The target is a twin-arginine translocation signal domain-containing protein from an Acidobacteriota bacterium, possibly just one domain of it: MQPITRRKFSQIISAAGLAGTALLETMYAEMQDAGGISLESVRSFLALSGTKVQDDQIVSVQASLERALDSMKRIRDRTVPQNREPAVIFRVRR

The starting design is a 91-residue minibinder: SNRLIQIFADGTITEDNYDGVKVKSFEVKGNEVELEVEDEDGEIVEVEIEFPEEYADSLKDAKFIAMKDADGDTIIFLLDKNLNVYIIIIQ

Structure prediction before any mutation:
């Protein structure tokens, strides 16, 4: 058995601070009020994450983000989704 | 008390609780995302998120962003190179 070679990624968890809190609360409100987030919010999310995409890919990010936010709302409202969701969550090991 | 809620893309949900969880490090290894978290007792706990193996290539250059909401929960968004969004909730 060969161990998988670890690769240290230059992965940076961006701590978005107050701008991130404001964006997150805006997205929560947009999901509640319109059932979807604005393209302006998608662009802000991409900017904070340091991600550049083509114009025709923004709709894909919007859809993925909306599904993730909807799944999170269902979890926080203690409604357990029975269907497939775009969100994937880690398992905690002790 | 703090809770750690897991949401899987196939609709599977696992819920674990950690009081006082603080993320100390974050690393992607193939199809695994590893976190080191400090629990309430000050012990370092390694938390592993296992994606299906076919996701390893898409996770290679994934972007992660942590945001706190108004309730103080930490929401970590993961955007993979295929533009899928995943969420890790640390309460």
């Amino acid at each position: 058995m060969q161990p998988i070679t670890r690769r240290k990624f230059s992965q940076i968890i961006s701590a978005a601070g107050l701008a991130g809190t404001a964006l997150l609360e805006t997205m929560y409100a947009e999901m509640q009020d319109a059932g979807g987030i604005s393209l302006e919010s998608v662009r802000s999310f991409l900017a904070l994450s340091g991600t550049k995409v083509q114009d025709d890919q923004i709709v894909s990010v919007q859809a993925s983000l909306e599904r993730a936010l909807d799944s999170m709302k269902r979890i926080r409202d203690r409604t357990v989704p029975q269907n497939r969701e775009p969100a994937v969550i880690f398992r905690v090991r002790r | 008390s703090n809770r750690l809620i897991q949401i899987f893309a196939d609709g599977t949900i696992t819920e674990d609780n950690y009081d006082g969880v603080k993320v100390k490090s974050f690393e992607v290894k193939g199809n695994e995302v590893e976190l080191e978290v400090e629990d309430e007792d000050g012990e370092i706990v390694e938390v592993e998120i296992e994606f299906p193996e076919e996701y390893a290539d898409s996770l290679k250059d994934a972007k992660f962003i942590a945001m706190k909401d108004a309730d103080g929960d930490t929401i970590i968004f993961l955007l993979d190179k295929n533009l899928n969004v995943y969420i890790i909730i640390i309460q």

The site is largely helical. The binder's strands 6 to 8 lie against the target's Leu24, Phe45, Leu65, Ala68 and Met72, while strand 1 reaches the target's Ile75 and C-terminal tail. All structures and binding effects here are model predictions, not experimental measurements. Each step mutates the working design, the best binder so far, and is compared with it.

What do p.Lys63Arg and p.Ile65Glu, both in strand 6, do?

Result: Computed binding goes down, so both are dropped. Ile65 rests against the target's Ser14, Phe45, Leu48 and Ser49, whereas glutamate keeps only Leu48 and Ser49 as the pose shifts. A charge may be unwelcome on this greasy patch. Position 63 only grazes the target with either side chain.

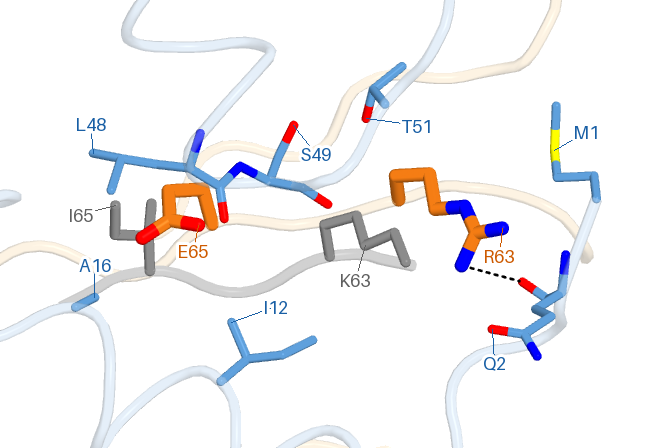
p.Ile65Glu and p.Lys63Arg near target Leu48, Ser49 and Thr51, with old side chains gray, new ones orange and target residues blue. Throughout, dashed lines are the polar contacts of just the one model drawn; the text counts only contacts that most of the models share.

How does the binder take p.Asp16Thr in strand 2 with the loop mutations p.Ala9Pro and p.Ala70Lys?

Result: The trio is predicted to stabilize the complex and joins the working design. Proline, lacking an amide hydrogen, gives up Ala9's backbone hydrogen bond to target Glu85, and Thr16 brushes target Pro86. Lys70 keeps alanine's backbone bond to target Glu25 and may complement its charge, though no salt bridge appears. The pose shifts and gains new tail contacts, so the credit is shared.

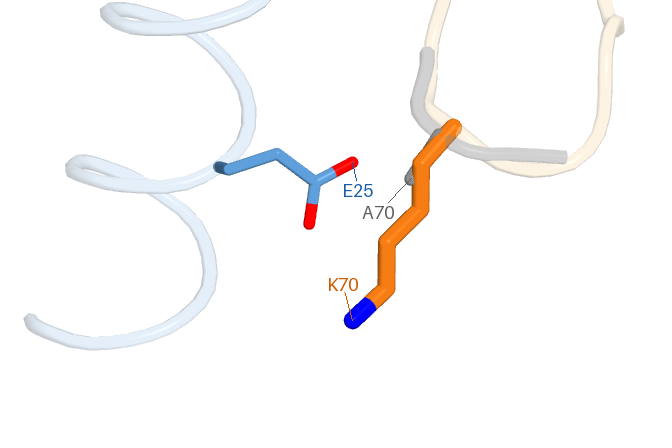
p.Ala70Lys beside target Glu25.

What about p.Leu4Met, p.Asp69Phe and p.Phe77Asp, in strands 1, 6 and 7?

Result: Computed binding goes down sharply, and the set is discarded. The model cannot place this binder reliably, so only the old contacts offer clues. Leu4 lies against target Phe90, Asp69 forms a salt bridge with target Arg76, and Phe77 sits among target Leu24, Phe45, Leu65 and Leu69. Putting aspartate in that hydrophobic cluster is a likely culprit, as is losing the salt bridge.

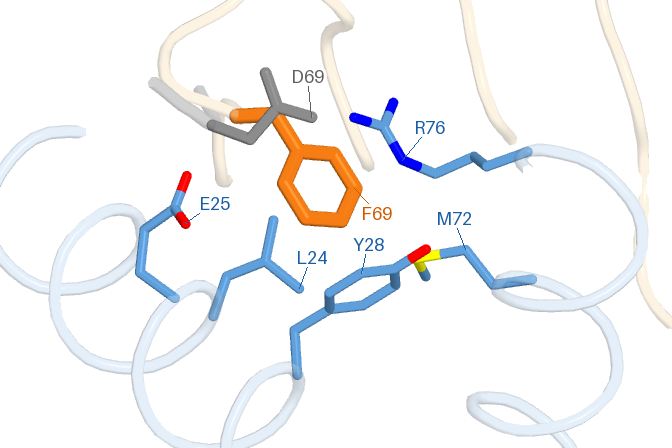
p.Asp69Phe with target Leu24, Tyr28 and Arg76.

What happens with the loop mutations p.Phe51Glu and p.Lys70Leu?

Result: Computed binding is about unchanged, and neither is kept. Glu51 retains the backbone bond to target Arg7 but loses phenylalanine's contact with target Phe9. Leu70 holds the backbone bond to target Glu25 and adds contact with target Thr21. Backbone bonds can survive side-chain swaps, which may explain the tolerance.

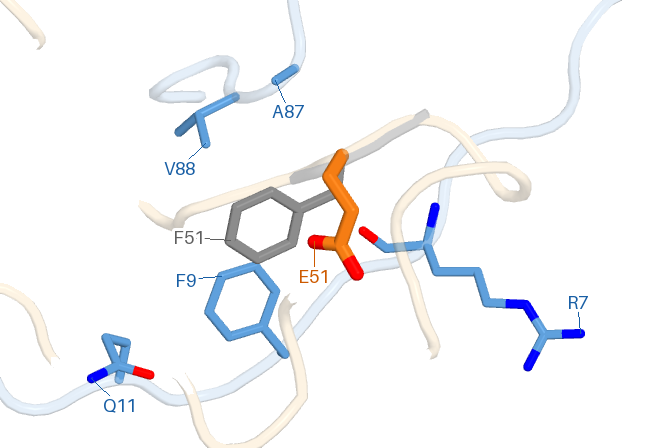
p.Phe51Glu near target Arg7 and Phe9.

How do p.Ile7Trp, p.Leu79Ser and p.Ile87Val, in strands 1, 7 and 8, fare?

Result: They are predicted to destabilize the complex greatly and are left out. Ile7 nestles against target Ser71, Met72 and Ile75, while tryptophan, in a shifted pose, keeps only Ile75. Ser79 has little of leucine's contact with target Thr51, and the shorter Val87 no longer reaches target Leu69. Packing thins at all three positions.

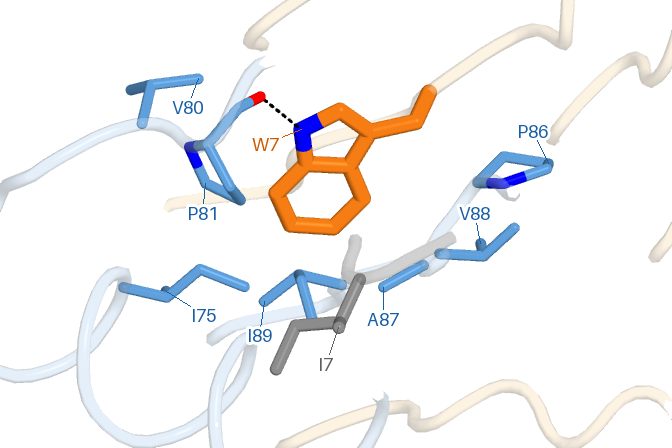
p.Ile7Trp near target Ile75 and Ile89, with the old binder laid onto the new pose.

And p.Ile7Trp with p.Phe26Thr in strand 3 and p.Lys68Trp in strand 6?

Result: Computed binding goes down steeply, and none is retained. Here Trp7 touches target Arg67, Ala68, Ser71 and Ile75 and hydrogen-bonds to Ser71, but misses Met72. Trp68 loses lysine's backbone bond to target Thr21, and position 26 has no lasting contact either way. With two large losses involving Trp7, its bulk is suspect, though never tested alone.

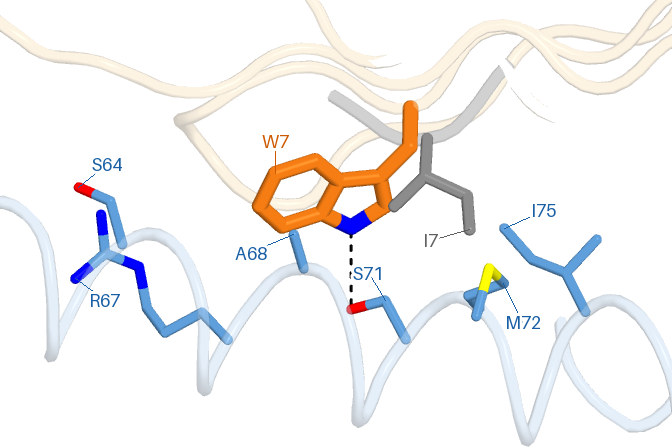
p.Ile7Trp among target Arg67, Ala68, Ser71 and Ile75.

What follows from p.Val33Tyr in strand 4 and p.Ile65Ser in strand 6?

Result: Computed binding holds roughly level, and the working design stays put. Position 33 makes no persistent contact, and Ser65 keeps only target Ser49 from isoleucine's broad patch. Since that loss is tolerated, the trouble in the first step may have been glutamate's charge more than lost packing.

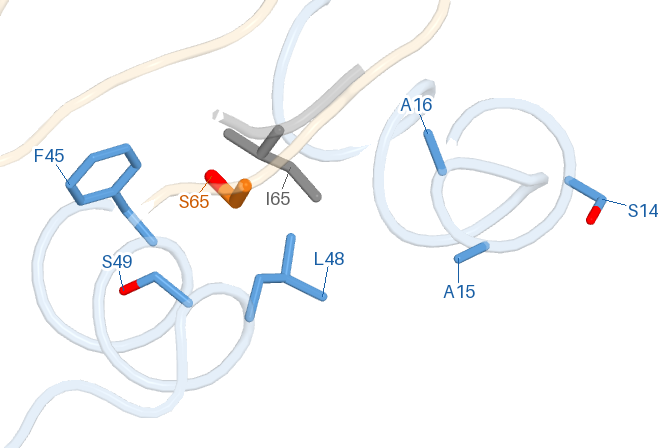
p.Ile65Ser near target Phe45, Leu48 and Ser49.

What is the effect of p.Arg3Tyr in strand 1 and p.Leu35Val in strand 4?

Result: The pair is predicted to destabilize the complex and is set aside. Neither side chain at position 3 engages the target. Leu35 reaches target Ile13, whereas valine, a carbon shorter, does not. Binder Ile49 also loses target Phe90, so reduced hydrophobic contact is a plausible cause.

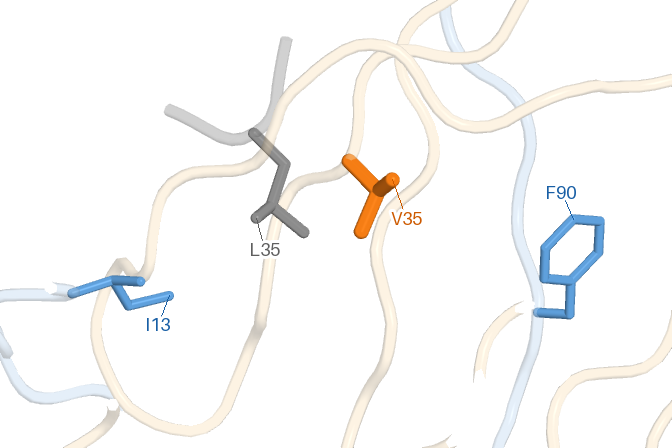
p.Leu35Val with target Ile13 and Phe90.

How about p.Thr14Ile in strand 2 and p.Ile88Val in strand 8?

Result: Computed binding hardly moves, and neither is adopted. Position 14 trades target Arg84 and Pro86 for Ala87, while the smaller side chain at 88 lets go of target Val88. These tail contacts seem negotiable.

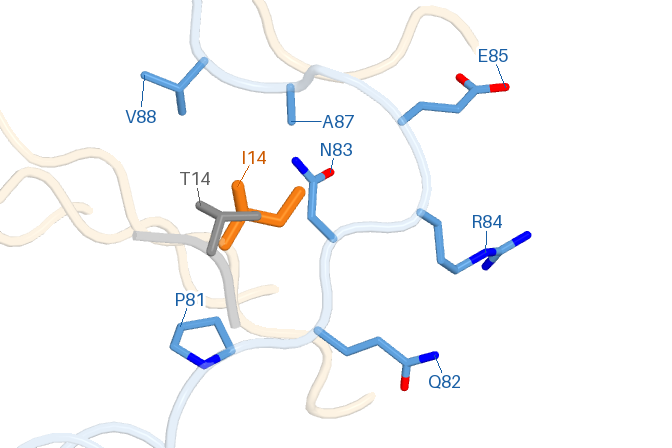
p.Thr14Ile near target Arg84 and Ala87.

What do p.Lys22Ser in strand 3 and p.Asn31His in a loop bring?

Result: Computed binding goes up, and both enter the working design. Neither position holds a contact with the target before or after. The pose shifts and sheds some interactions, including binder Asp69's with target Tyr28, so the contacts do not explain the gain.

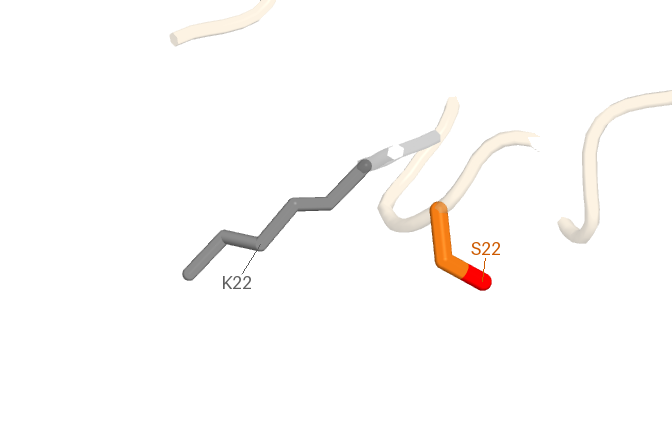
p.Lys22Ser, with no target residue close enough to draw.

What comes of p.Phe64Ala in strand 6 with p.Leu83Asn and p.Ile87Ala in strand 8?

Result: Predicted stability is about the same, and the set is not taken up. Position 64 is marginal with either side chain. Leu83 lies against target Gln57 and Val61, with a backbone bond to target Ser64; asparagine keeps Val61 and bonds to target Ser60 instead. Ala87 loses target Ala68 and Met72. New backbone bonds from binder Pro9 and Gly11 to target Arg67 and Ser71 may compensate.

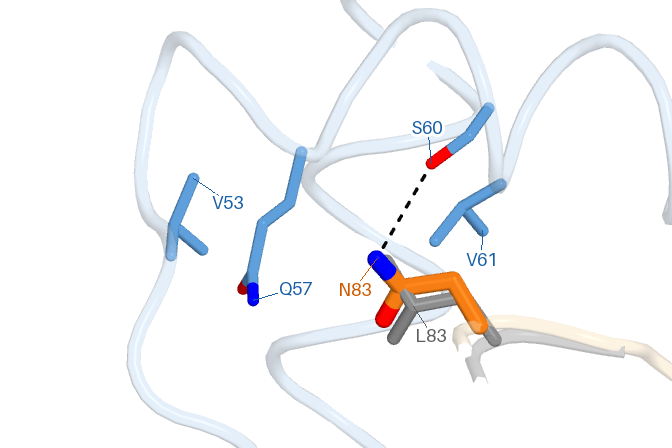
p.Leu83Asn among target Gln57, Ser60 and Val61.

How does p.Leu83Asn do alongside p.Gln6Val in strand 1?

Result: Computed binding goes down, so both are dropped. Val6 makes firmer contact with target Val88, and Asn83 hydrogen-bonds to target Gln57 and Ser60. However, the bond to target Ser64 disappears, as do binder Met67's contact with target Phe45 and Lys70's bond to target Glu25. The new contacts apparently do not repay those losses.

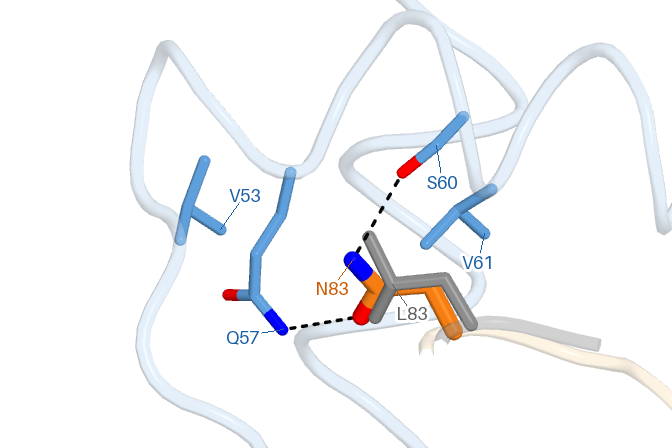
p.Leu83Asn with target Val53, Gln57, Ser60 and Val61.

What about p.Leu59Phe in the binder's helix with p.Phe64Ala?

Result: This combination is predicted to destabilize the complex and is discarded. Position 59 has no regular target partner, and alanine at 64 loses only a glancing touch with target Ser49. The contacts leave the drop unexplained.

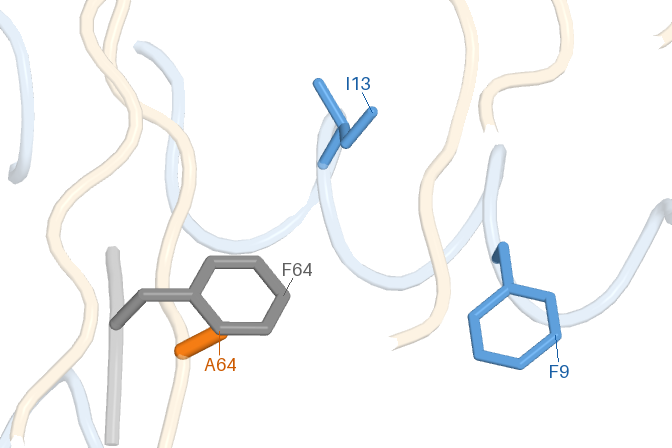
p.Phe64Ala near target Phe9 and Ile13.

What happens with p.Glu50Lys in strand 5 and p.Asn84Ala in strand 8?

Result: Computed binding stays much the same, and neither is kept. Lys50 gives up glutamate's backbone bond to target Ala87 and contact with target Ile89, again suggesting that the tail is dispensable here. Position 84 only skims target Ser64 in both forms.

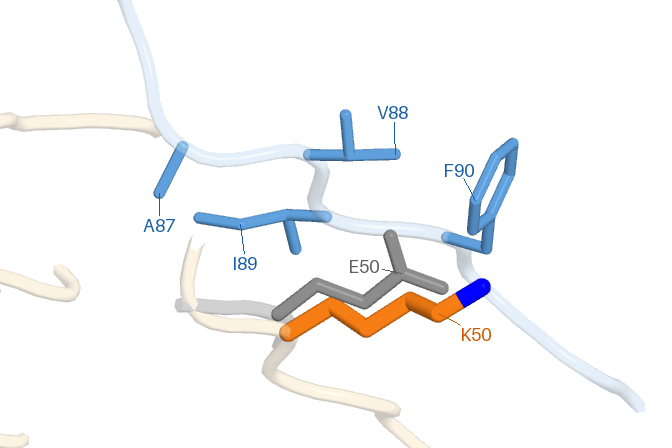
p.Glu50Lys near target Ala87, Val88 and Ile89.

How does p.Phe64Ala fare with p.Ile88Phe in strand 8?

Result: The pair is predicted to stabilize the complex and is carried forward. Neither Ala64 nor Phe88 keeps up a target contact, so any benefit may arise within the binder's own fold. Ala64 has now accompanied neutral, worse and better outcomes and cannot take the credit alone.

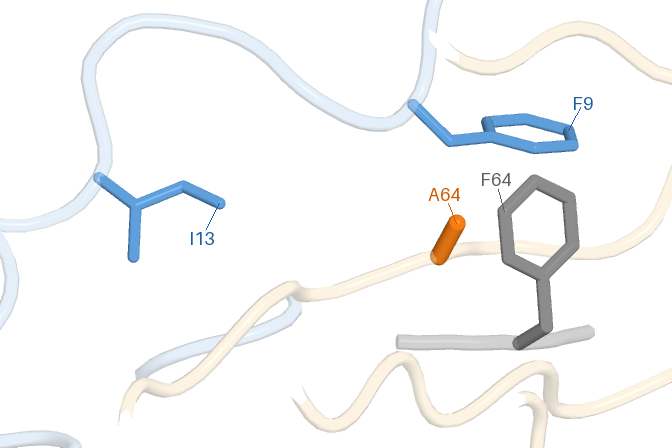
p.Phe64Ala with target Phe9 and Ile13.

What do p.Lys29Ile in strand 3 and p.Lys63Arg do?

Result: Computed binding is essentially unchanged, and both are left out. Position 29 has no stable contact. Arg63 keeps lysine's charge and its light touch on target Ser49 and Thr51, also brushing target Gly50. This tolerance points toward Glu65 as the first step's problem, though the background differs.

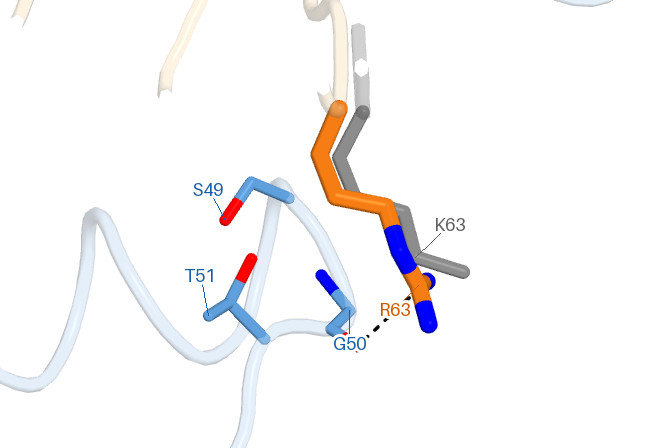
p.Lys63Arg near target Ser49, Gly50 and Thr51.

What follows from p.Phe26Leu and p.Val28Tyr, both in strand 3?

Result: Computed binding goes down, and neither is retained. Position 26 swaps a faint contact with target Ser10 for one with target Ile13, and position 28 stays unengaged. The shifted pose even adds a salt bridge from binder Asp73 to target Arg76, so the contacts offer no clear cause.

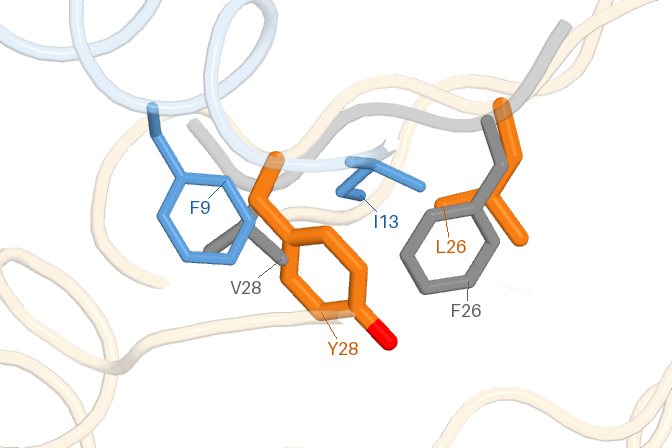
p.Phe26Leu and p.Val28Tyr near target Phe9 and Ile13, with the old binder laid onto the new pose.

And p.Phe26His, p.Glu50Gln and p.Ala64Phe, in strands 3, 5 and 6?

Result: They are predicted to destabilize the complex, so the working design stands. All three positions go from little or no contact to more: His26 and Gln50 make backbone bonds to target Arg6 and Val88, respectively, and Phe64 meets target Gln11 and Ile13. The added contacts do not account for the decline, but every step replacing Phe26 has lost ground, perhaps because it supports the fold.

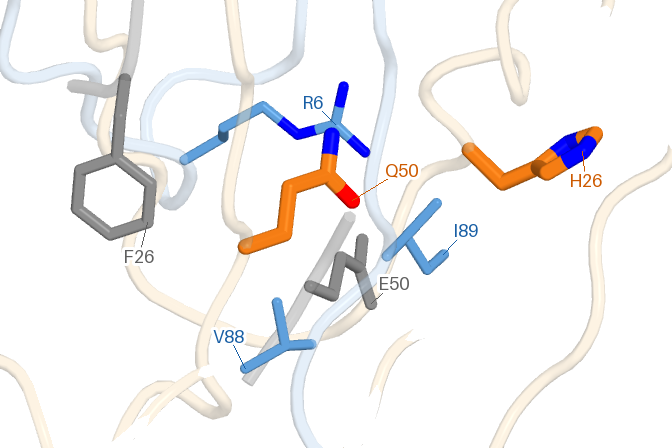
p.Phe26His and p.Glu50Gln near target Arg6, Val88 and Ile89.

The best design overall carries p.Ala9Pro, p.Asp16Thr, p.Lys22Ser, p.Asn31His, p.Phe64Ala, p.Ala70Lys and p.Ile88Phe. Its computed binding is far above the starting design's, and its interface is confidently modelled: SNRLIQIFPDGTITETNYDGVSVKSFEVKGHEVELEVEDEDGEIVEVEIEFPEEYADSLKDAKAIAMKDKDGDTIIFLLDKNLNVYIFIIQ

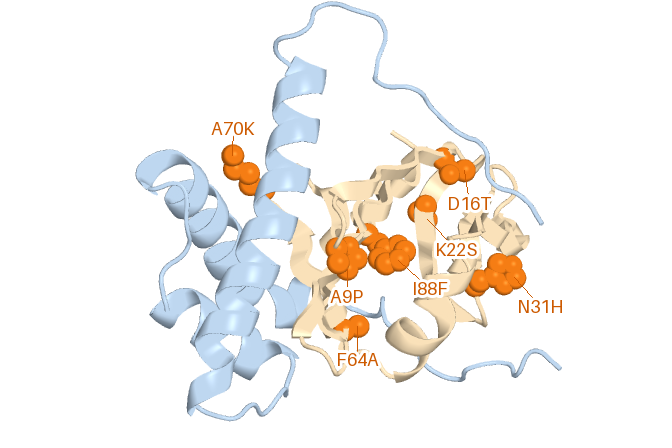
The final complex, with the target pale blue, the binder pale orange and side chains that differ from the start as orange spheres.

For this target, the predictions favor a hydrophobic sheet laid across the helices. Binder Met67 and Phe77 cover target Leu24 and Phe45, while binder Ile7, Ile75, Ile87 and Ile89 surround target Met72. Binder Leu83 and Val85 extend the surface to target Val61 and Leu65. At the rim, the favored design has acidic Asp69 and Glu15 facing target Arg76 and Arg78, and backbone bonds from binder positions 68 and 70 to target Thr21 and Glu25.

Although no mutation was tested alone, the predictions argue against acids at binder positions 65 and 77, tryptophan at 7, and replacing Phe26. Serine at 65 and leucine at 70 appear tolerated, and contacts with the target's tail seem optional. The predicted gains come from leaving the hydrophobic core intact and changing its surroundings.